# Designing a minibinder against an IrrE N-terminal-like protein

The target is an IrrE N-terminal-like domain-containing protein from Gemmatimonadota.

Target sequence: MRLRLHGIPVTIQNTRPDIATDAVIERLDEALALIERYQPWRLAHLRRDVGELRVIRFPCRGAWIPNEDACVTELTFLARRDITAAPVAASIIHEGMHARVDAMGVHPHHRDRPREERLCRRAELEFGLALPPDLGAPVVERARESLGLQDHEVAPSIDWTEALLRQQRIDQEASR

Starting binder: MEERPISFHGISDPEAFRRLLAEAREDPEEESVIELAREFFRRNGDVEDERIIRAFARMVLEIIRS

Co-folded model of the target and the binder:
Amino acid sequence: MRLRLHGIPVTIQNTRPDIATDAVIERLDEALALIERYQPWRLAHLRRDVGELRVIRFPCRGAWIPNEDACVTELTFLARRDITAAPVAASIIHEGMHARVDAMGVHPHHRDRPREERLCRRAELEFGLALPPDLGAPVVERARESLGLQDHEVAPSIDWTEALLRQQRIDQEASR
Amino acid sequence: MEERPISFHGISDPEAFRRLLAEAREDPEEESVIELAREFFRRNGDVEDERIIRAFARMVLEIIRS
């Protein structure tokens, strides 16, 4: 399925018969509406920078595919009934920051992956803080804990598996 | 060089990913890790794009080599 939401091209590949495509569309629309209401310049950037919001079943909540200008937002994440649209909006903002960095033409060998990921997490934090407190608190908690994990990554013995599991627990807490 | 590398965030099944990392640590050869990533995508998604799978495998290699 192909459509436009808030001026952004959207493609939906719904391979789950237990998921209503209209519910996925509604969740995306709500998420983009939150961005438009509370941080409208980010939606303006998304309109210029993102060629496609791609909804597909995927191993991650989100991804940025720069050679396609595609922001992936995972199908079952969008369909979760135990979350609001705020974590979805934060995920789109995360990938939108990668898109912004690409659009600014930063030379590839001057790009620092850990620093870029911190910029994405800071953008999620700023968004969560701009929302009404009840709506934004899970986004703020996730972003702050994720930034704390990155600050501890100078040690050679850091267990990446444990760091990723901690991030997943943060995501689950943010969805409450 | 072209790379604007593919970025991934928010692993959906952390236990499955932990097992993937453990298997990758046992045989950290690039082609072996690519095969693990291909299987991970087959079980946890609908993506068959080799560019995306290889990008994910490179992320796994970076993790186990750090």
């Amino acid at each position: 399925m192909r459509l436009r939401l808030h001026g952004i091209p959207v493609t939906i590949q719904n391979t789950r018969p237990d998921i209503a495509t209209d519910a996925v569309i509604e969740r995306l629309d709500e998420a983009l509406a939150l961005i438009e209401r509370y941080q409208p310049w980010r939606l303006a950037h998304l309109r210029r920078d993102v060629g496609e919001l791609r909804v597909i079943r995927f191993p991650c909540r989100g991804a940025w595919i720069p050679n396609e200008d595609a922001c992936v937002t995972e199908l079952t994440f969008l369909a979760r009934r135990d979350i609001t649209a705020a974590p979805v909006a934060a995920s789109i903002i995360h990938e939108g920051m990668h898109a912004r960095v690409d659009a600014m033409g930063v030379h590839p060998h001057h790009r620092d992956r850990p620093r870029e990921e911190r910029l994405c997490r800071r953008a999620e934090l700023e968004f969560g803080l701009a929302l009404p407190p009840d709506l934004g608190a899970p986004v703020v908690e996730r972003a702050r804990e994720s930034l704390g994990l990155q600050d501890h990554e100078v040690a050679p013995s850091i267990d990446w598996t444990e760091a990723l599991l901690r991030q997943q627990r943060i995501d689950q807490e943010a969805s409450r | 060089m072209e790379e604007r590398p593919i970025s991934f965030h928010g692993i959906s099944d952390p236990e499955a990913f932990r097992r993937l990392l453990a298997e990758a640590r046992e045989d950290p050869e690039e082609e072996s890790v690519i095969e693990l990533a291909r299987e991970f995508f087959r079980r946890n998604g609908d993506v068959e794009d080799e560019r995306i799978i290889r990008a994910f495998a490179r992320m796994v290699l970076e993790i186990i080599r750090s």

All structures here are computed, and every change in binding is a model's prediction about the interface, not a measurement.

## The interface rim and the loop after helix two

What happens when the binder takes Glu3Asp and Pro14Met together?

Result: The mutant performs about as well as the starting binder in silico, so the start remains the working design. Asp3 gains a hydrogen bond to the target's Asn67, while Met14 loses proline's faint contact with the target's Leu165 and Gln168.

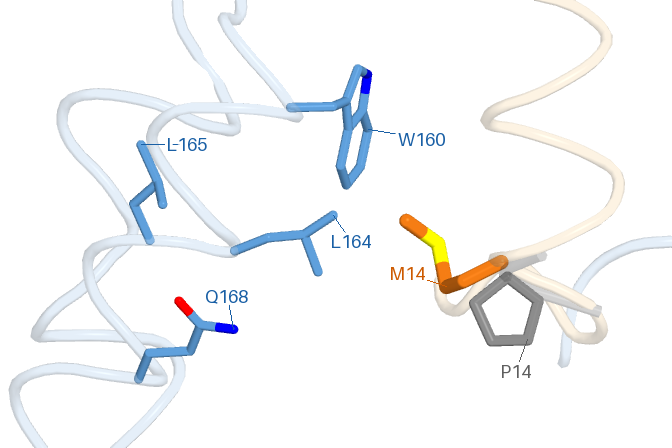
Pro14Met near the target's Leu165 and Gln168, with the old side chain gray, the new one orange and target residues blue. Here and below, any dashes link polar atoms that lie close in one sampled model; the text counts only contacts that most of the models share.

How does the binder respond to Gly45Leu, in the loop after its second helix, plus Ile63Val, in its third helix?

Result: It underperforms badly in silico, and both replacements are dropped. Leu45 presses against the target's Arg57, Phe58 and Pro59, where glycine made little contact. Val63 meets the target's Trp160, whereas isoleucine grazed Leu164. The binder shifts, and its Ser12 and Asp46 lose hydrogen bonds to the target's Pro59 and Thr15, respectively.

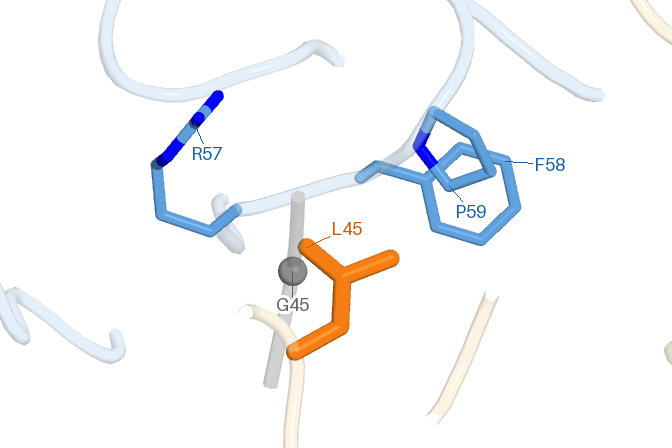
Gly45Leu beside the target's Arg57, Phe58 and Pro59.

What does Gly45Leu do alone?

Result: This mutant also far underperforms the working design in silico. Leucine makes the same new contacts, but the binder's Asn44 leaves the target's Pro59, and Asp46 loses its backbone pairing with the target's Arg57. Glycine may permit a loop shape that leucine cannot easily adopt.

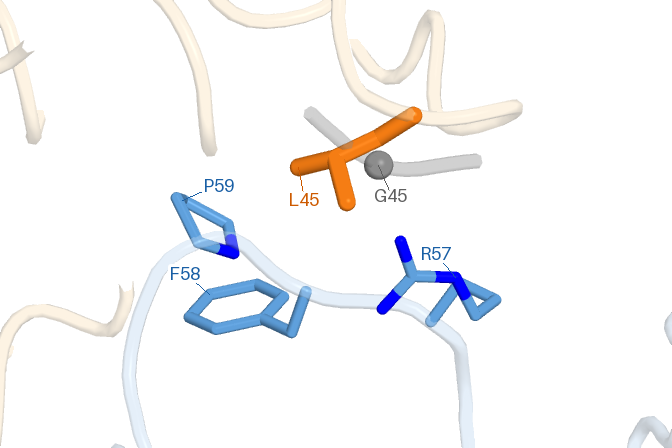
Gly45Leu as a single replacement, with the target's Arg57, Phe58 and Pro59.

## The binder's strand and its flanking loops

Can leucine stand in for phenylalanine in the binder's strand, as Phe8Leu?

Result: In silico, the mutant underperforms by a wide margin. Phe8 rests against the target's Phe58 and Cys60, but leucine keeps only Cys60. The lost contact between aromatic rings is a likely cause.

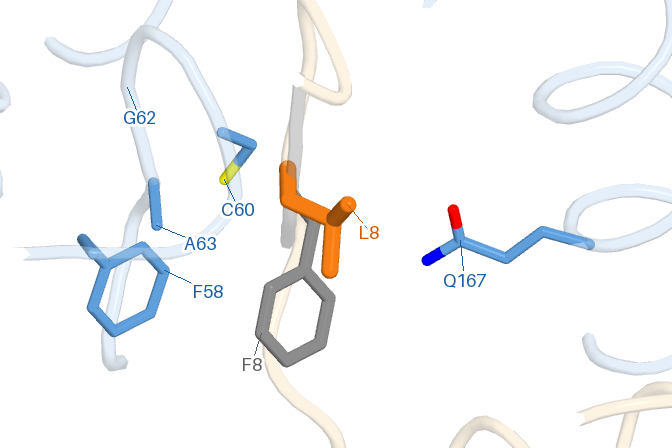
Phe8Leu among the target's Phe58, Cys60, Gly62 and Ala63.

What about Phe8Trp, together with Phe40Asn in the second helix?

Result: The pair severely underperforms in silico, and the binder cannot be placed with confidence. Tryptophan may be too bulky for the site beside the target's Phe58 and Cys60, or polar asparagine may poorly replace the ring that lay against the target's Pro59. Both phenylalanines stay.

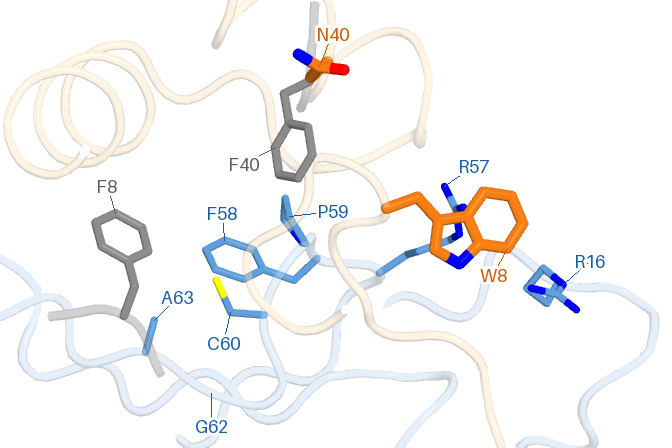
Phe8Trp and Phe40Asn, overlaid on the earlier design's pose, near the target's Phe58, Pro59 and Cys60.

How do Ile6Trp and Ile11Thr, on either side of the strand, affect the design?

Result: The mutant heavily underperforms in silico. Trp6 keeps isoleucine's contact with the target's Ile65, adds Pro66 and forms a backbone hydrogen bond to Arg113. Thr11, however, lacks the backbone hydrogen bond that Ile11 made to the target's Gln168, and the whole binder shifts. Either replacement could be responsible, and neither is kept.

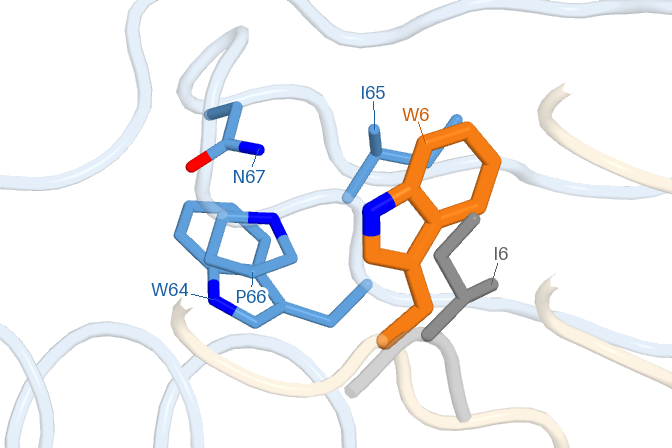
Ile6Trp next to the target's Trp64, Ile65, Pro66 and Asn67.

What follows from Ser12Leu, in the loop just past the strand?

Result: This mutant outperforms the start in silico and becomes the working design. Leucine gives up serine's side-chain hydrogen bond to the backbone of the target's Pro59 but preserves the backbone pairing with that residue. It also nestles against the target's Pro59, Cys60, Arg61 and Glu74, and covering this surface probably outweighs the lost bond.

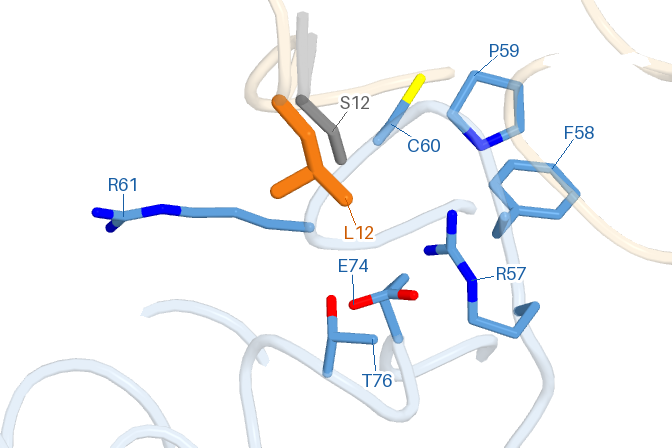
Ser12Leu with the target's Pro59, Cys60, Arg61 and Glu74.

## The loops facing the target's Arg57 and Ile65

With Leu12 in place, how does Gly45Lys fare?

Result: It underperforms the working design in silico and is set aside. Lysine finds no stable partner on the target. The binder's Asp46 again loses its backbone pairing with the target's Arg57, and Val47 leaves the target's Ile56. Two quite different side chains now disturb this loop, suggesting that its shape depends on glycine.

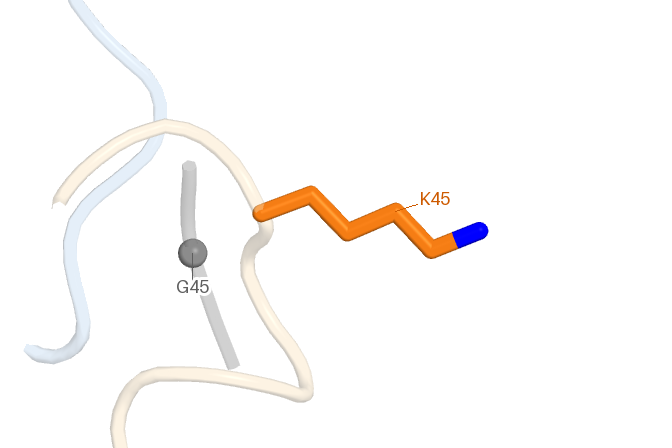
Gly45Lys, with the old binder overlaid on the new pose and no target residue near enough to draw.

What comes of combining Ile6Val with Asp46Tyr?

Result: The combination outperforms the working design in silico, and both replacements carry forward. Val6 still touches the target's Ile65. Tyr46 gives up aspartate's hydrogen bond to the target's Thr15 and lies across Arg57, Phe58 and Pro59, while the backbone pairing with Arg57 passes to the binder's Val47. A broad ring plausibly suits this patch, though its effect cannot be separated from valine's.

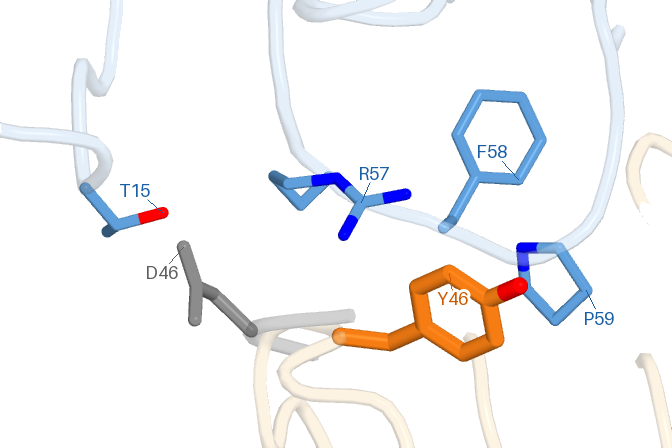
Asp46Tyr beside the target's Thr15, Arg57, Phe58 and Pro59.

What if those same positions take Val6Glu and Tyr46Gln?

Result: In silico, this mutant greatly underperforms, so Val6 and Tyr46 stay. Glu6 still meets the target's Ile65 but brings a charge to a hydrophobic partner. Gln46 touches the target's Arg57 without reaching Phe58 or Pro59. Either mismatch might explain the drop.

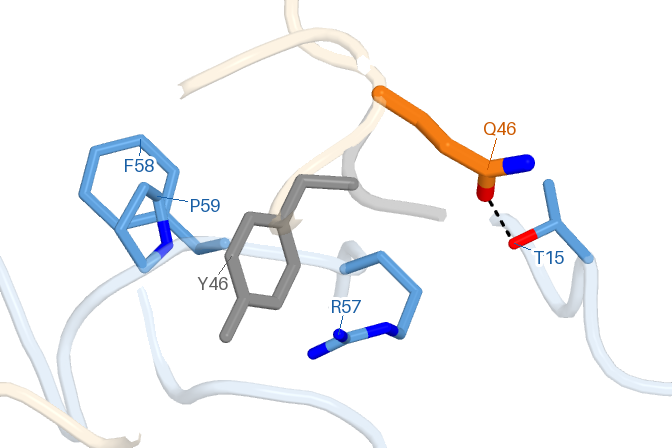
Tyr46Gln with the target's Thr15, Arg57, Phe58 and Pro59.

## The binder's helices and N-terminal tail

Does Phe17Tyr, in the first helix, make a difference?

Result: The mutant is about level with the working design in silico and is not adopted. Phenylalanine only brushes the target's Leu165 and Gln168, and tyrosine makes no lasting contact, so there seems to be little to lose here.

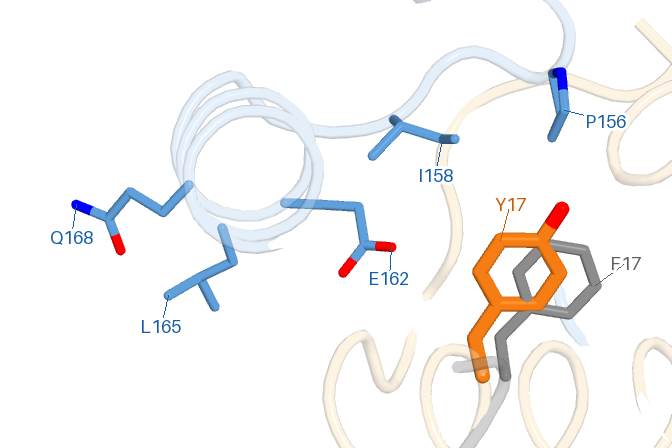
Phe17Tyr near the target's Glu162, Leu165 and Gln168.

How about Glu3His in the tail with Arg25Tyr in the first helix?

Result: Performance in silico hardly moves, and neither replacement is kept. His3 turns a faint contact with the target's Asn67 into a hydrogen bond, while Tyr25 loses arginine's slight touch on the target's Thr161. As with Asp3, a bond to Asn67 comes with no evident net gain.

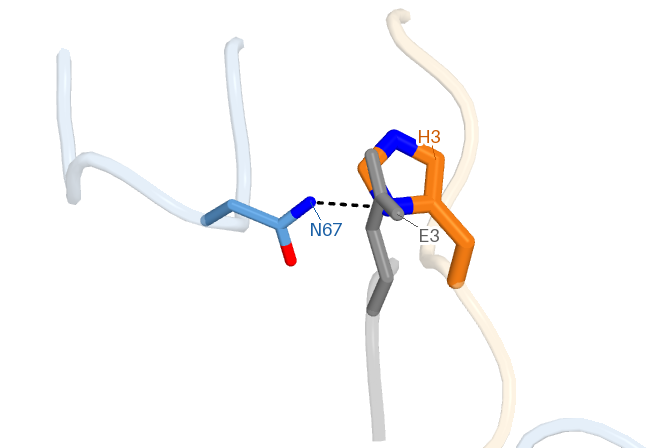
Glu3His beside the target's Asn67.

What is the effect of Glu2Gln together with Phe17Val?

Result: This pair roughly matches the working design in silico, which stays as it is. Gln2 loses glutamate's marginal contacts with the target's Asn67 and Pro108, and Val17 merely grazes the target's Leu164. Both positions appear peripheral.

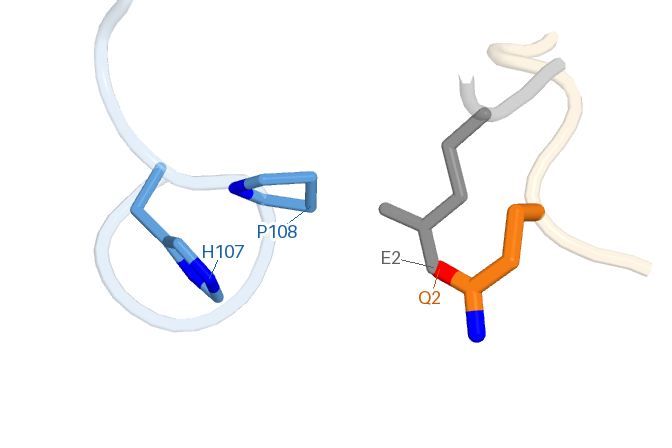
Glu2Gln near the target's His107 and Pro108.

How does the third helix respond to Phe56Val?

Result: The mutant underperforms in silico and is discarded. The binder's Phe56 lies against the target's Pro59, a contact that the shorter valine cannot hold, and its Ile11 also slips off the target's Gln168. Aromatic faces often pair well with proline rings, which may explain the preference.

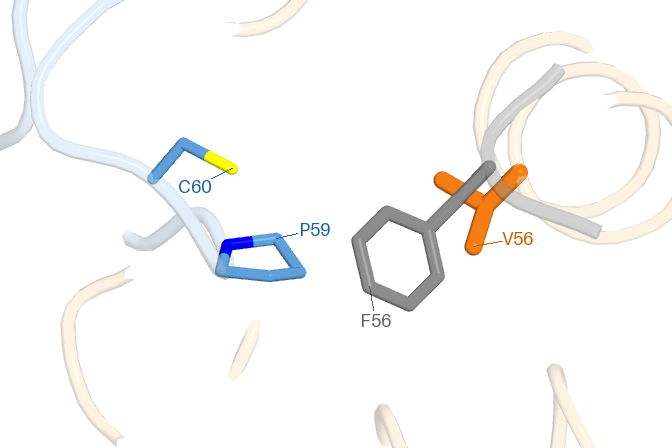
Phe56Val opposite the target's Pro59 and Cys60.

What happens with Gly45Glu in the loop and Met59Ile in the third helix?

Result: Together they underperform in silico, and the working design is unchanged. Glu45, like glycine, only skims the target's Arg57. Ile59 just reaches the target's Arg113, whereas methionine had no regular partner. Contacts explain little here, although the outcome fits a preference for glycine at position 45.

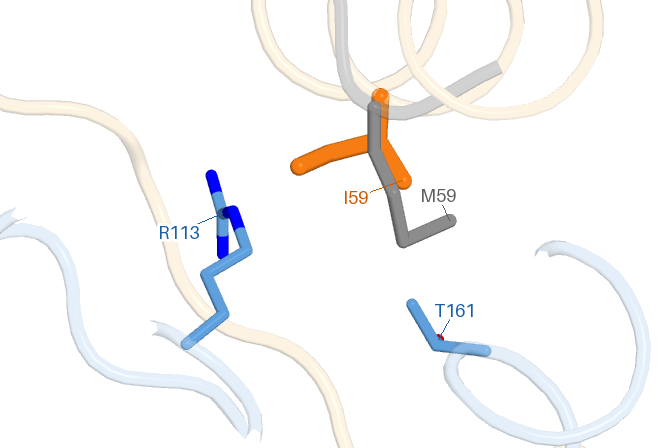
Met59Ile near the target's Arg113 and Thr161.

## The assembled interface

The best design carries Ile6Val, Ser12Leu and Asp46Tyr. It far outperforms the starting binder in silico, and its interface is predicted with confidence.

Final binder: MEERPVSFHGILDPEAFRRLLAEAREDPEEESVIELAREFFRRNGYVEDERIIRAFARMVLEIIRS

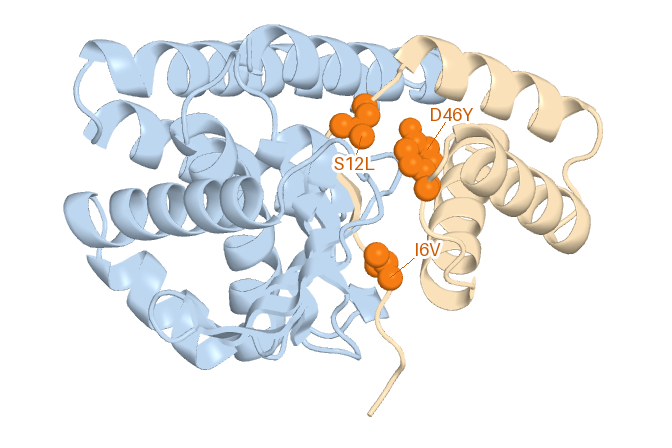
The final complex, with the target pale blue, the binder pale orange and the side chains that differ from the start as orange spheres.

## What this target wants from a binder

The predictions favor a binder whose residues 7 to 10 pair with the target's backbone at Arg61, Gly62 and Trp64, with His9 hydrogen bonding to the target's Glu95. These pairing residues are never replaced, so their role is inferred from structure alone. Within that stretch, position 8 prefers phenylalanine against the target's Phe58 and Cys60.

Around the target's Pro59, the predictions favor hydrophobic cover, with leucine at binder position 12 and phenylalanine at 56, alongside Phe40 and Phe41. Tyrosine at 46 and a small hydrophobic residue at 6, facing the target's Ile65, are favored as a pair. Binder positions 2, 3, 14, 17 and 25 appear tolerant of the replacements tried.

The predictions argue against replacing Gly45, shrinking Phe8 or Phe56, or making positions 6 and 46 polar together. Tryptophan at 6 or 8 also fares poorly, though each is seen only with a second replacement. Added contacts deserve caution whenever they come at the cost of the backbone hydrogen bonds that align the binder with its target.